Biochemist: A methionine on a helix of this Listeriaceae thioredoxin lies under the tip of a nanobody's CDR3. What are the sequences?

The target is MTSIEIKSLEEFQNHMASEELVYVDFWKDNCPNCKMLDLSFQEFNNSAQAEKVKVLKVKLEEMGENFFFEQDIRQTPTLVLYKGGEELTRLNGFIPPNKIEEILEQNA

The starting nanobody is QVQLQESGGGLVQPGGSLRLSCAASGFTSRNIIFGWFRQAPGKEREFVAASSWRTGSTNYADSVKGRFTISTDNAKNTVYLQMNSLNSGDTAVYYCAAIQTVLGISTAPERYRYWGQGTQVTVSS

Predicted starting complex, target first:
Amino acid sequence: MTSIEIKSLEEFQNHMASEELVYVDFWKDNCPNCKMLDLSFQEFNNSAQAEKVKVLKVKLEEMGENFFFEQDIRQTPTLVLYKGGEELTRLNGFIPPNKIEEILEQNA
Amino acid sequence: QVQLQESGGGLVQPGGSLRLSCAASGFTSRNIIFGWFRQAPGKEREFVAASSWRTGSTNYADSVKGRFTISTDNAKNTVYLQMNSLNSGDTAVYYCAAIQTVLGISTAPERYRYWGQGTQVTVSS
């Protein structure tokens, strides 16, 4: 899968304008569940489904508290699936690899 | 899951006013656009007005500019359509619609995911 660190609002919006399925991982430093979610994505990357999705990594310390507030991110990690800029679903906290895959299948 | 319920339709005289309400629930972020569409008998569903909850931006169909006003009450999760100077061409079923998007307002009904049941507005002498 393609995994991209997002560092600006413009960059975020450019990826959101695509019709691709896009996971956004809203995370921060000193976040054990964020590290667990990274491990879930490492395992998910072994799946055939991983080629169908782009993952954007959006860091609190880079993008800022106001950006997270505007996306209604109230805890980390929060994983959101988008397509064509539309939010399809969001999940808070640790998400295991099989759930990442299941959500893609339900929204493909 | 976003759910929408319209109210406030009815029978009104030409030149009269009505205010439609749309109660909204189940949305997960302020990145949501609310729209009003309408459908007259035998016609396609057409764009009336839309508002971005996050930015407050609005867009209106040319046929309703200056007569209709879309607004939101964030405390009540309610979207309004104030309709003034009504004429027979405004007779239709009015639908509240929504999409949770980080992009801007669309006038195309196929871009909207969630729809209410509709409320009838009849302008009759």

Structural biologist: Numbering runs sequentially along each chain, with no antibody scheme. The methionine is the target's M16, in a site spanning helices, strands and loops. Every structure and every shift in binding here is computed, with no measurement to confirm it. Each candidate is compared with the template, the best design so far.

Biochemist: Take L103V. The binder's L103, in CDR3, rests against the target's A17 and G85.

Structural biologist: It is predicted to be very harmful, and the candidate has no reliable placement. Valine, shorter and branched near the backbone, probably cannot cover that surface.

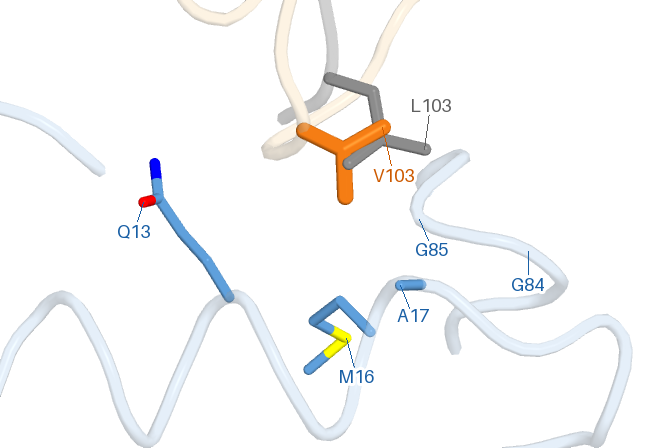
L103V near target Q13, M16, A17 and G85, with the old side chain gray, the new one orange and target residues blue. Throughout, dashed lines are the polar contacts of just the one model drawn; only those that persist from model to model count as bonds in the text.

Biochemist: And R30T in CDR1? The arginine touches the target's D72 and hydrogen-bonds to it through the backbone.

Structural biologist: That is predicted to be harmless, without a gain, so the template stays. Threonine keeps the backbone bond, suggesting that arginine's side chain adds little.

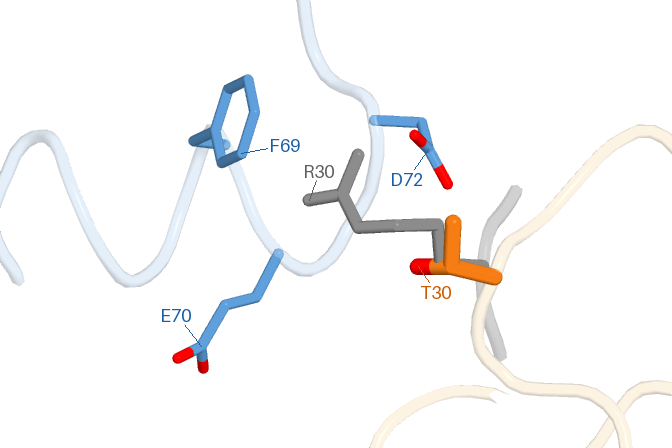
R30T beside target F69, E70 and D72.

Biochemist: What about V102A in CDR3? Valine contacts the target's F12, M16, Y82 and G85, and pairs backbones with G85.

Structural biologist: The modelled interface improves, making this the template. Alanine retains F12, M16, Y82 and the G85 bond, and its backbone now bonds to target Q71. A smaller side chain may seat the loop better in this hydrophobic pocket.

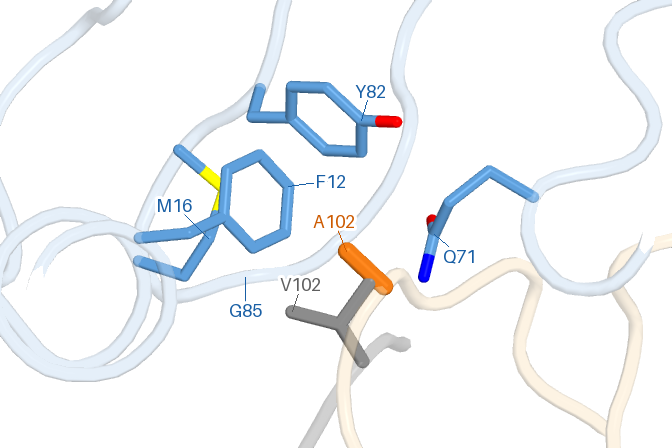
V102A among target F12, M16, Q71, Y82 and G85.

Biochemist: The binder's Q100, also in CDR3, pairs backbones with target E87. How does Q100W fare?

Structural biologist: It is predicted to be helpful and is carried forward. Tryptophan gives up that bond and lies against target G85 and E86, where glycine's exposed backbone may suit a flat ring. Binder R113 also gains a salt bridge to target E19, and binder R54 a bond to E70's backbone.

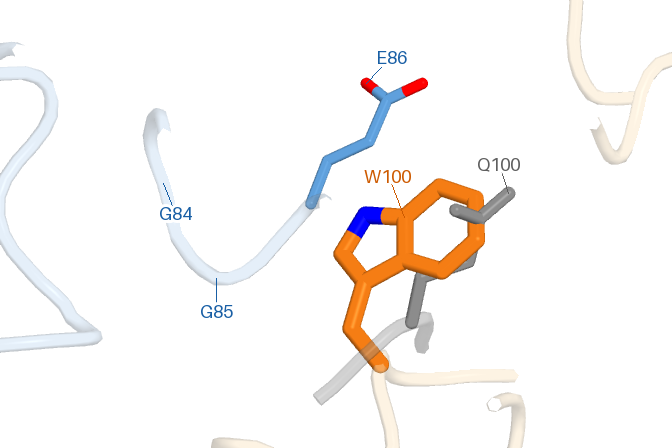
Q100W by target G84, G85 and E86, with the old binder laid onto the new pose.

Biochemist: Then G104S, where the CDR3 glycine just grazes target Q13?

Structural biologist: The modelled interface deteriorates sharply, leaving no dependable pose. So faint a contact does not explain it; perhaps the loop needs glycine's flexibility or lack of bulk.

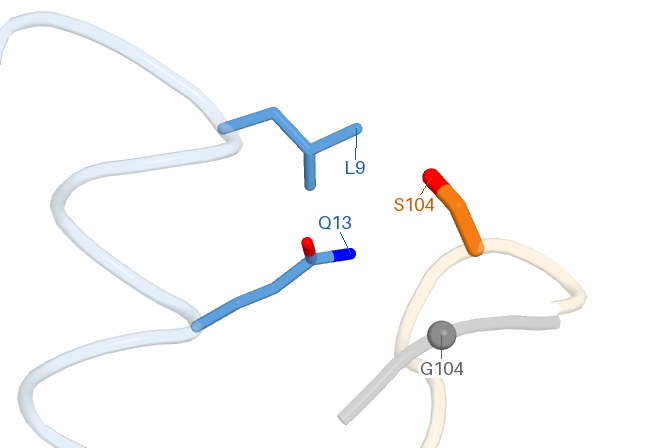
G104S near target L9 and Q13, laid onto the earlier pose.

Biochemist: Suppose W53L comes with W100T. W53, in CDR2, has no lasting target contact, while W100 covers target G85 and E86.

Structural biologist: The pair is predicted to be very harmful. L53 stays clear of the target. T100 bonds to E87's backbone, but the ring's packing and the binder's bridge to E19 disappear. Those losses may matter, though W53 could also support the binder's loops.

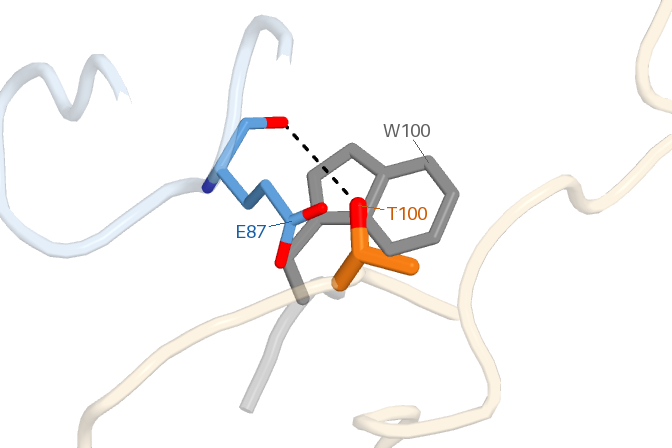
W100T by target E87, with the old binder laid onto the new pose.

Biochemist: What does R111Q do? This CDR3 arginine only brushes target Q13.

Structural biologist: The modelled interface is essentially unchanged, and the edit is not kept. Glutamine makes no persistent contact, and there was apparently little to lose.

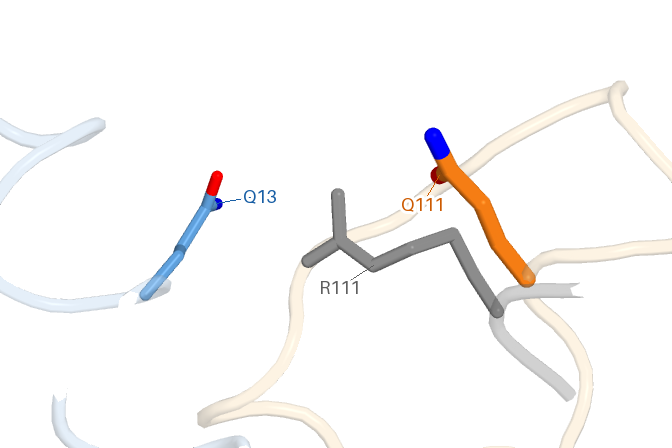
R111Q near target Q13.

Biochemist: Consider N31Y with L103H. N31, in CDR1, hydrogen-bonds to target E87. L103 touches M16, A17 and G85, and its backbone bonds to Q13.

Structural biologist: Together they are predicted to be harmful. Y31 bonds to target D72 and touches E87 and R90. H103 bonds to the backbones of M16 and G84 but loses Q13 and A17. A polar ring may suit that patch poorly, but either edit could be responsible.

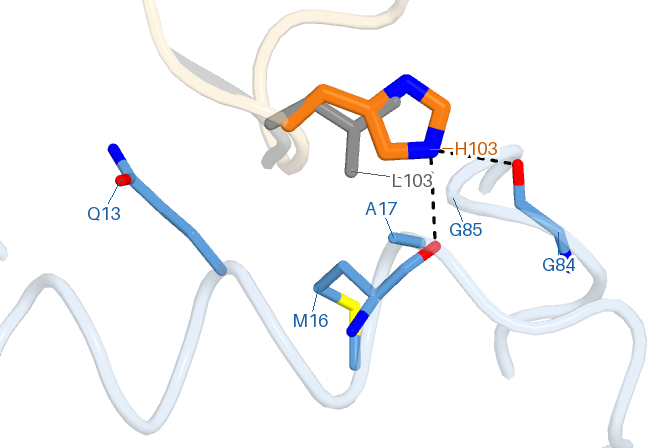
L103H among target Q13, M16, A17, G84 and G85.

Biochemist: And T101V with L103K? T101, in CDR3, skims target E70 and Q71, and L103 sits on the M16 patch.

Structural biologist: The modelled interface deteriorates badly, with no convincing placement. A charge on a largely nonpolar patch could be costly, as could losing threonine's hydroxyl; the pair cannot separate these.

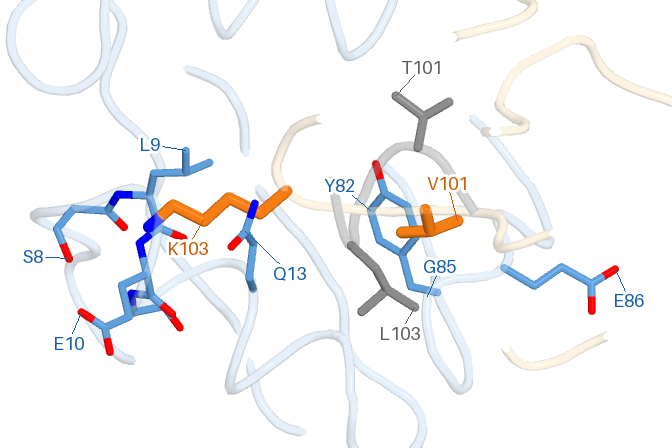
L103K and T101V near target Q13, Y82, G85 and E86, laid onto the earlier pose.

Biochemist: S57, in CDR2, has no regular partner on the target. What about S57R?

Structural biologist: It is predicted to be harmless but no better, so serine stays. Arginine forms a salt bridge with target E70, which may be too exposed to water to add much.

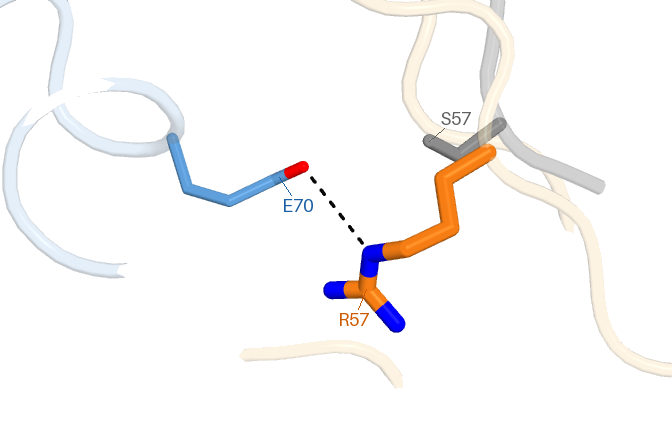
S57R beside target E70.

Biochemist: Take A102L with R113I. A102 nestles against target F12, M16 and Y82. R113, in CDR3, bridges to E19 and bonds to G84's backbone.

Structural biologist: This candidate is predicted to be severely harmful and finds no reliable pose. Leucine may overfill a pocket that prefers alanine to valine, while isoleucine cannot form the salt bridge.

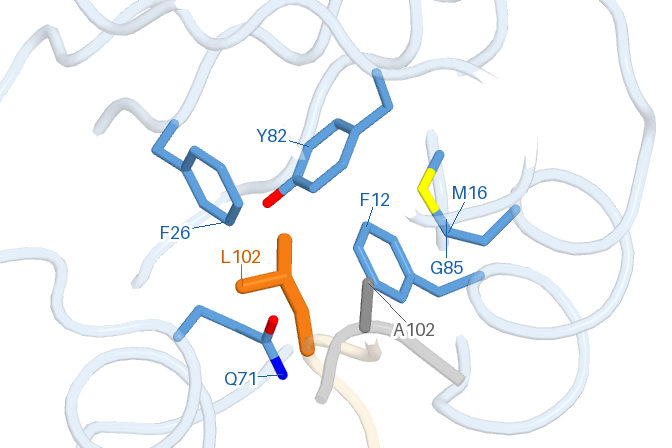
A102L among target F12, M16, F26 and Y82, laid onto the earlier pose.

Biochemist: How about N31K with S57D? N31 bonds to target E87, and S57 is still free.

Structural biologist: The modelled interface deteriorates. K31 bridges to target D72 and E87 but approaches the positive R90, and D57 sits near the negative E70. Either repulsion might outweigh the new bridges.

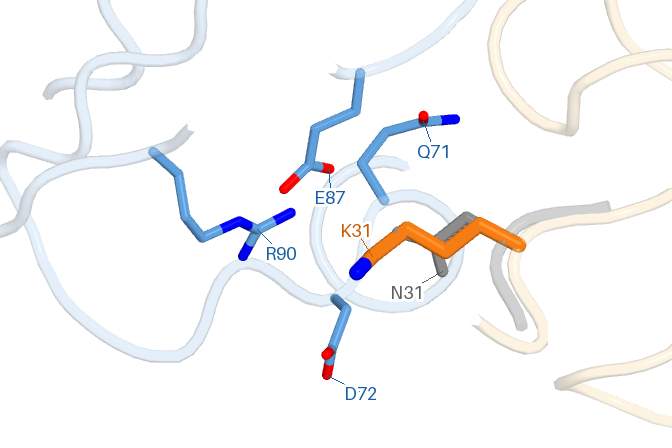
N31K among target Q71, D72, E87 and R90.

Biochemist: What of L103T with R113M? Leucine covers target M16, A17 and G85, and arginine holds E19 and G84.

Structural biologist: They are predicted to be very harmful. T103 hardly reaches the patch, and M113 merely grazes G84. Lost packing and the lost salt bridge could both contribute.

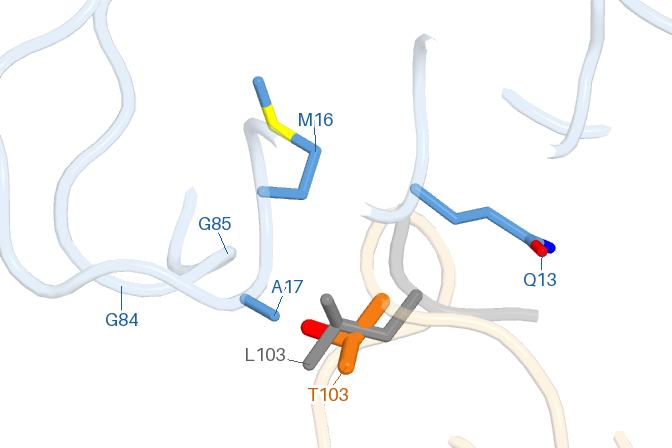
L103T near target Q13, M16, A17, G84 and G85.

Biochemist: And T28N with L103F? T28, in CDR1, lightly touches target E86 and E87, and L103 has those same contacts, plus its backbone bond to Q13.

Structural biologist: Here the modelled interface improves, and both edits enter the template. N28 has no stable contact, while F103 keeps all of leucine's partners. Binder S57 now bonds to target E70. The broader ring may cover the patch better, though neither edit is isolated.

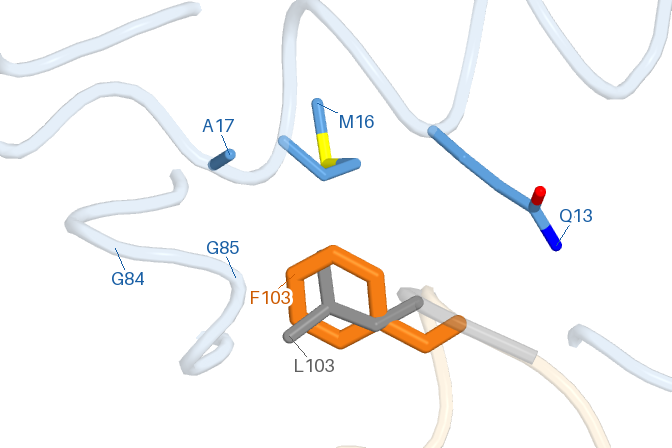
L103F among target Q13, M16, A17, G84 and G85.

Biochemist: Consider A102S with R113D. A102 now touches target M16, Y82 and G85, and R113 bridges to E19.

Structural biologist: The combination is predicted to be highly harmful, with no trustworthy pose. It would put a hydroxyl in a hydrophobic pocket and an acid opposite E19, and either is a plausible cause.

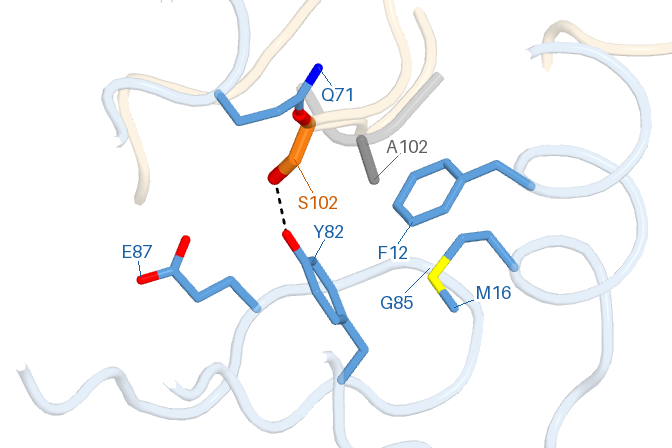
A102S among target F12, M16, Y82 and G85.

Biochemist: T101's backbone now bonds to target Q71. What does T101S do?

Structural biologist: The modelled interface deteriorates. Serine keeps that bond, so the contacts offer little explanation. Threonine's branched side chain may steady the loop.

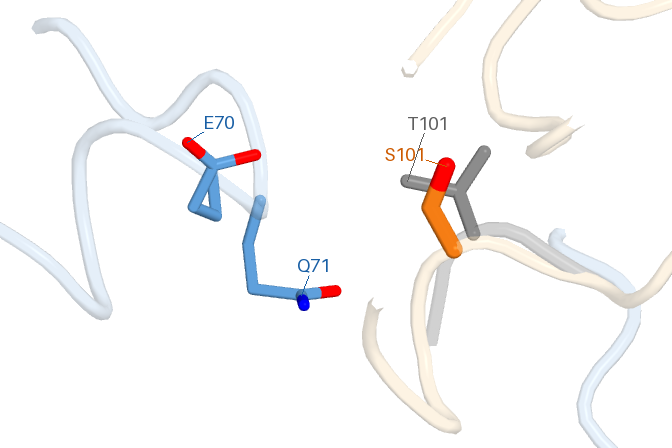
T101S beside target E70 and Q71.

Biochemist: And S57D alone, with serine hydrogen-bonded to target E70?

Structural biologist: It is predicted to be very harmful. Aspartate loses the bond and only skims target F69. Repulsion from E70 is the likely reason, consistent with arginine being tolerated here earlier.

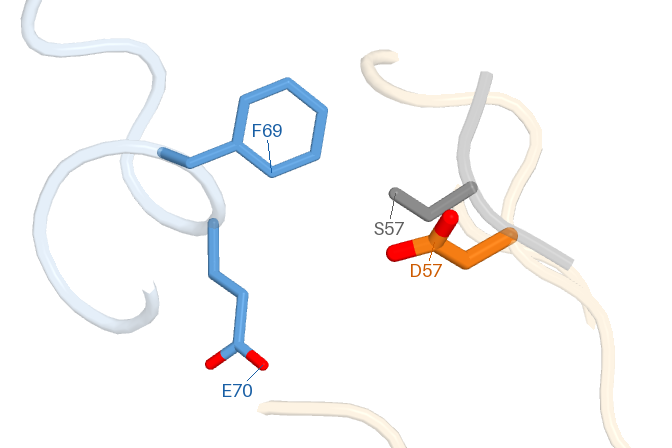
S57D near target F69 and E70.

Biochemist: What about T101G, at the threonine whose backbone bonds to target Q71?

Structural biologist: That edit is predicted to be harmful. The bond survives, as with serine, again suggesting that threonine matters for the loop's shape.

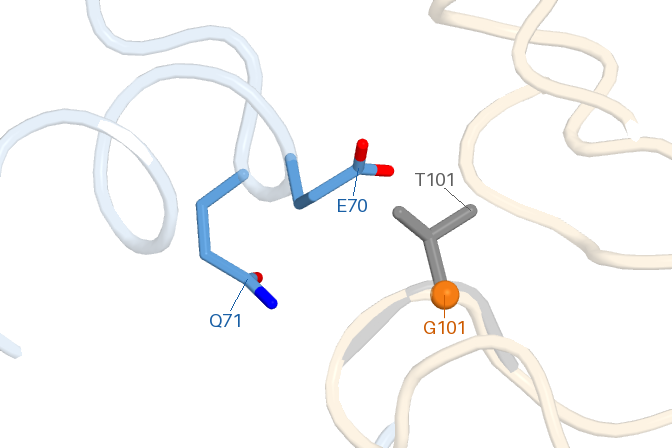
T101G beside target E70 and Q71.

Biochemist: And N31Y by itself, where asparagine now leans on target E87?

Structural biologist: The modelled interface deteriorates. Tyrosine bonds to target D72 and touches E87 and R90, but binder T55 and S57 lose contact with E70. Its bulk may displace CDR2, and this edit could account for the earlier decline alongside L103H.

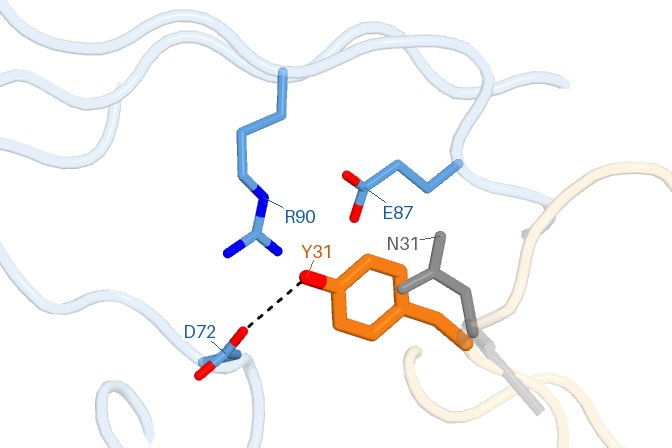
N31Y among target D72, E87 and R90.

Biochemist: Which design is best overall?

Structural biologist: The one carrying T28N, Q100W, V102A and L103F. It is predicted to bind far better than the start, with a confidently modelled interface.

Its sequence is QVQLQESGGGLVQPGGSLRLSCAASGFNSRNIIFGWFRQAPGKEREFVAASSWRTGSTNYADSVKGRFTISTDNAKNTVYLQMNSLNSGDTAVYYCAAIWTAFGISTAPERYRYWGQGTQVTVSS

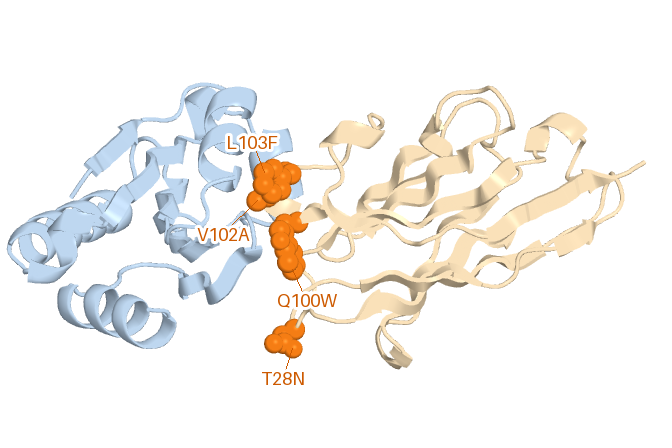
The final complex, with the target pale blue, the binder pale orange and side chains differing from the start as orange spheres.

Biochemist: So what does this target want from a binder?

Structural biologist: The predictions favor a closely fitted CDR3: tryptophan at 100 over target G85 and E86, threonine at 101 beside Q71, a small nonpolar residue at 102 against M16 and Y82, a large hydrophobic one at 103 over M16 and A17, and glycine at 104.

Around that core, the modelled binder meets the target's acids: R113 pairs with E19, R54 with D72 and E87, and S57 bonds to E70. Arginine at 113 seems worth keeping, although it is only ever replaced alongside another edit. Positions 30 and 111 look more forgiving.

The predictions disfavor an acid at 57, tyrosine at 31, smaller residues at 101 and valine at 103. Paired edits also warn, less firmly, against bulk or polarity at 102 and polar side chains at 103. An extra salt bridge or hydrogen bond does not by itself raise predicted affinity.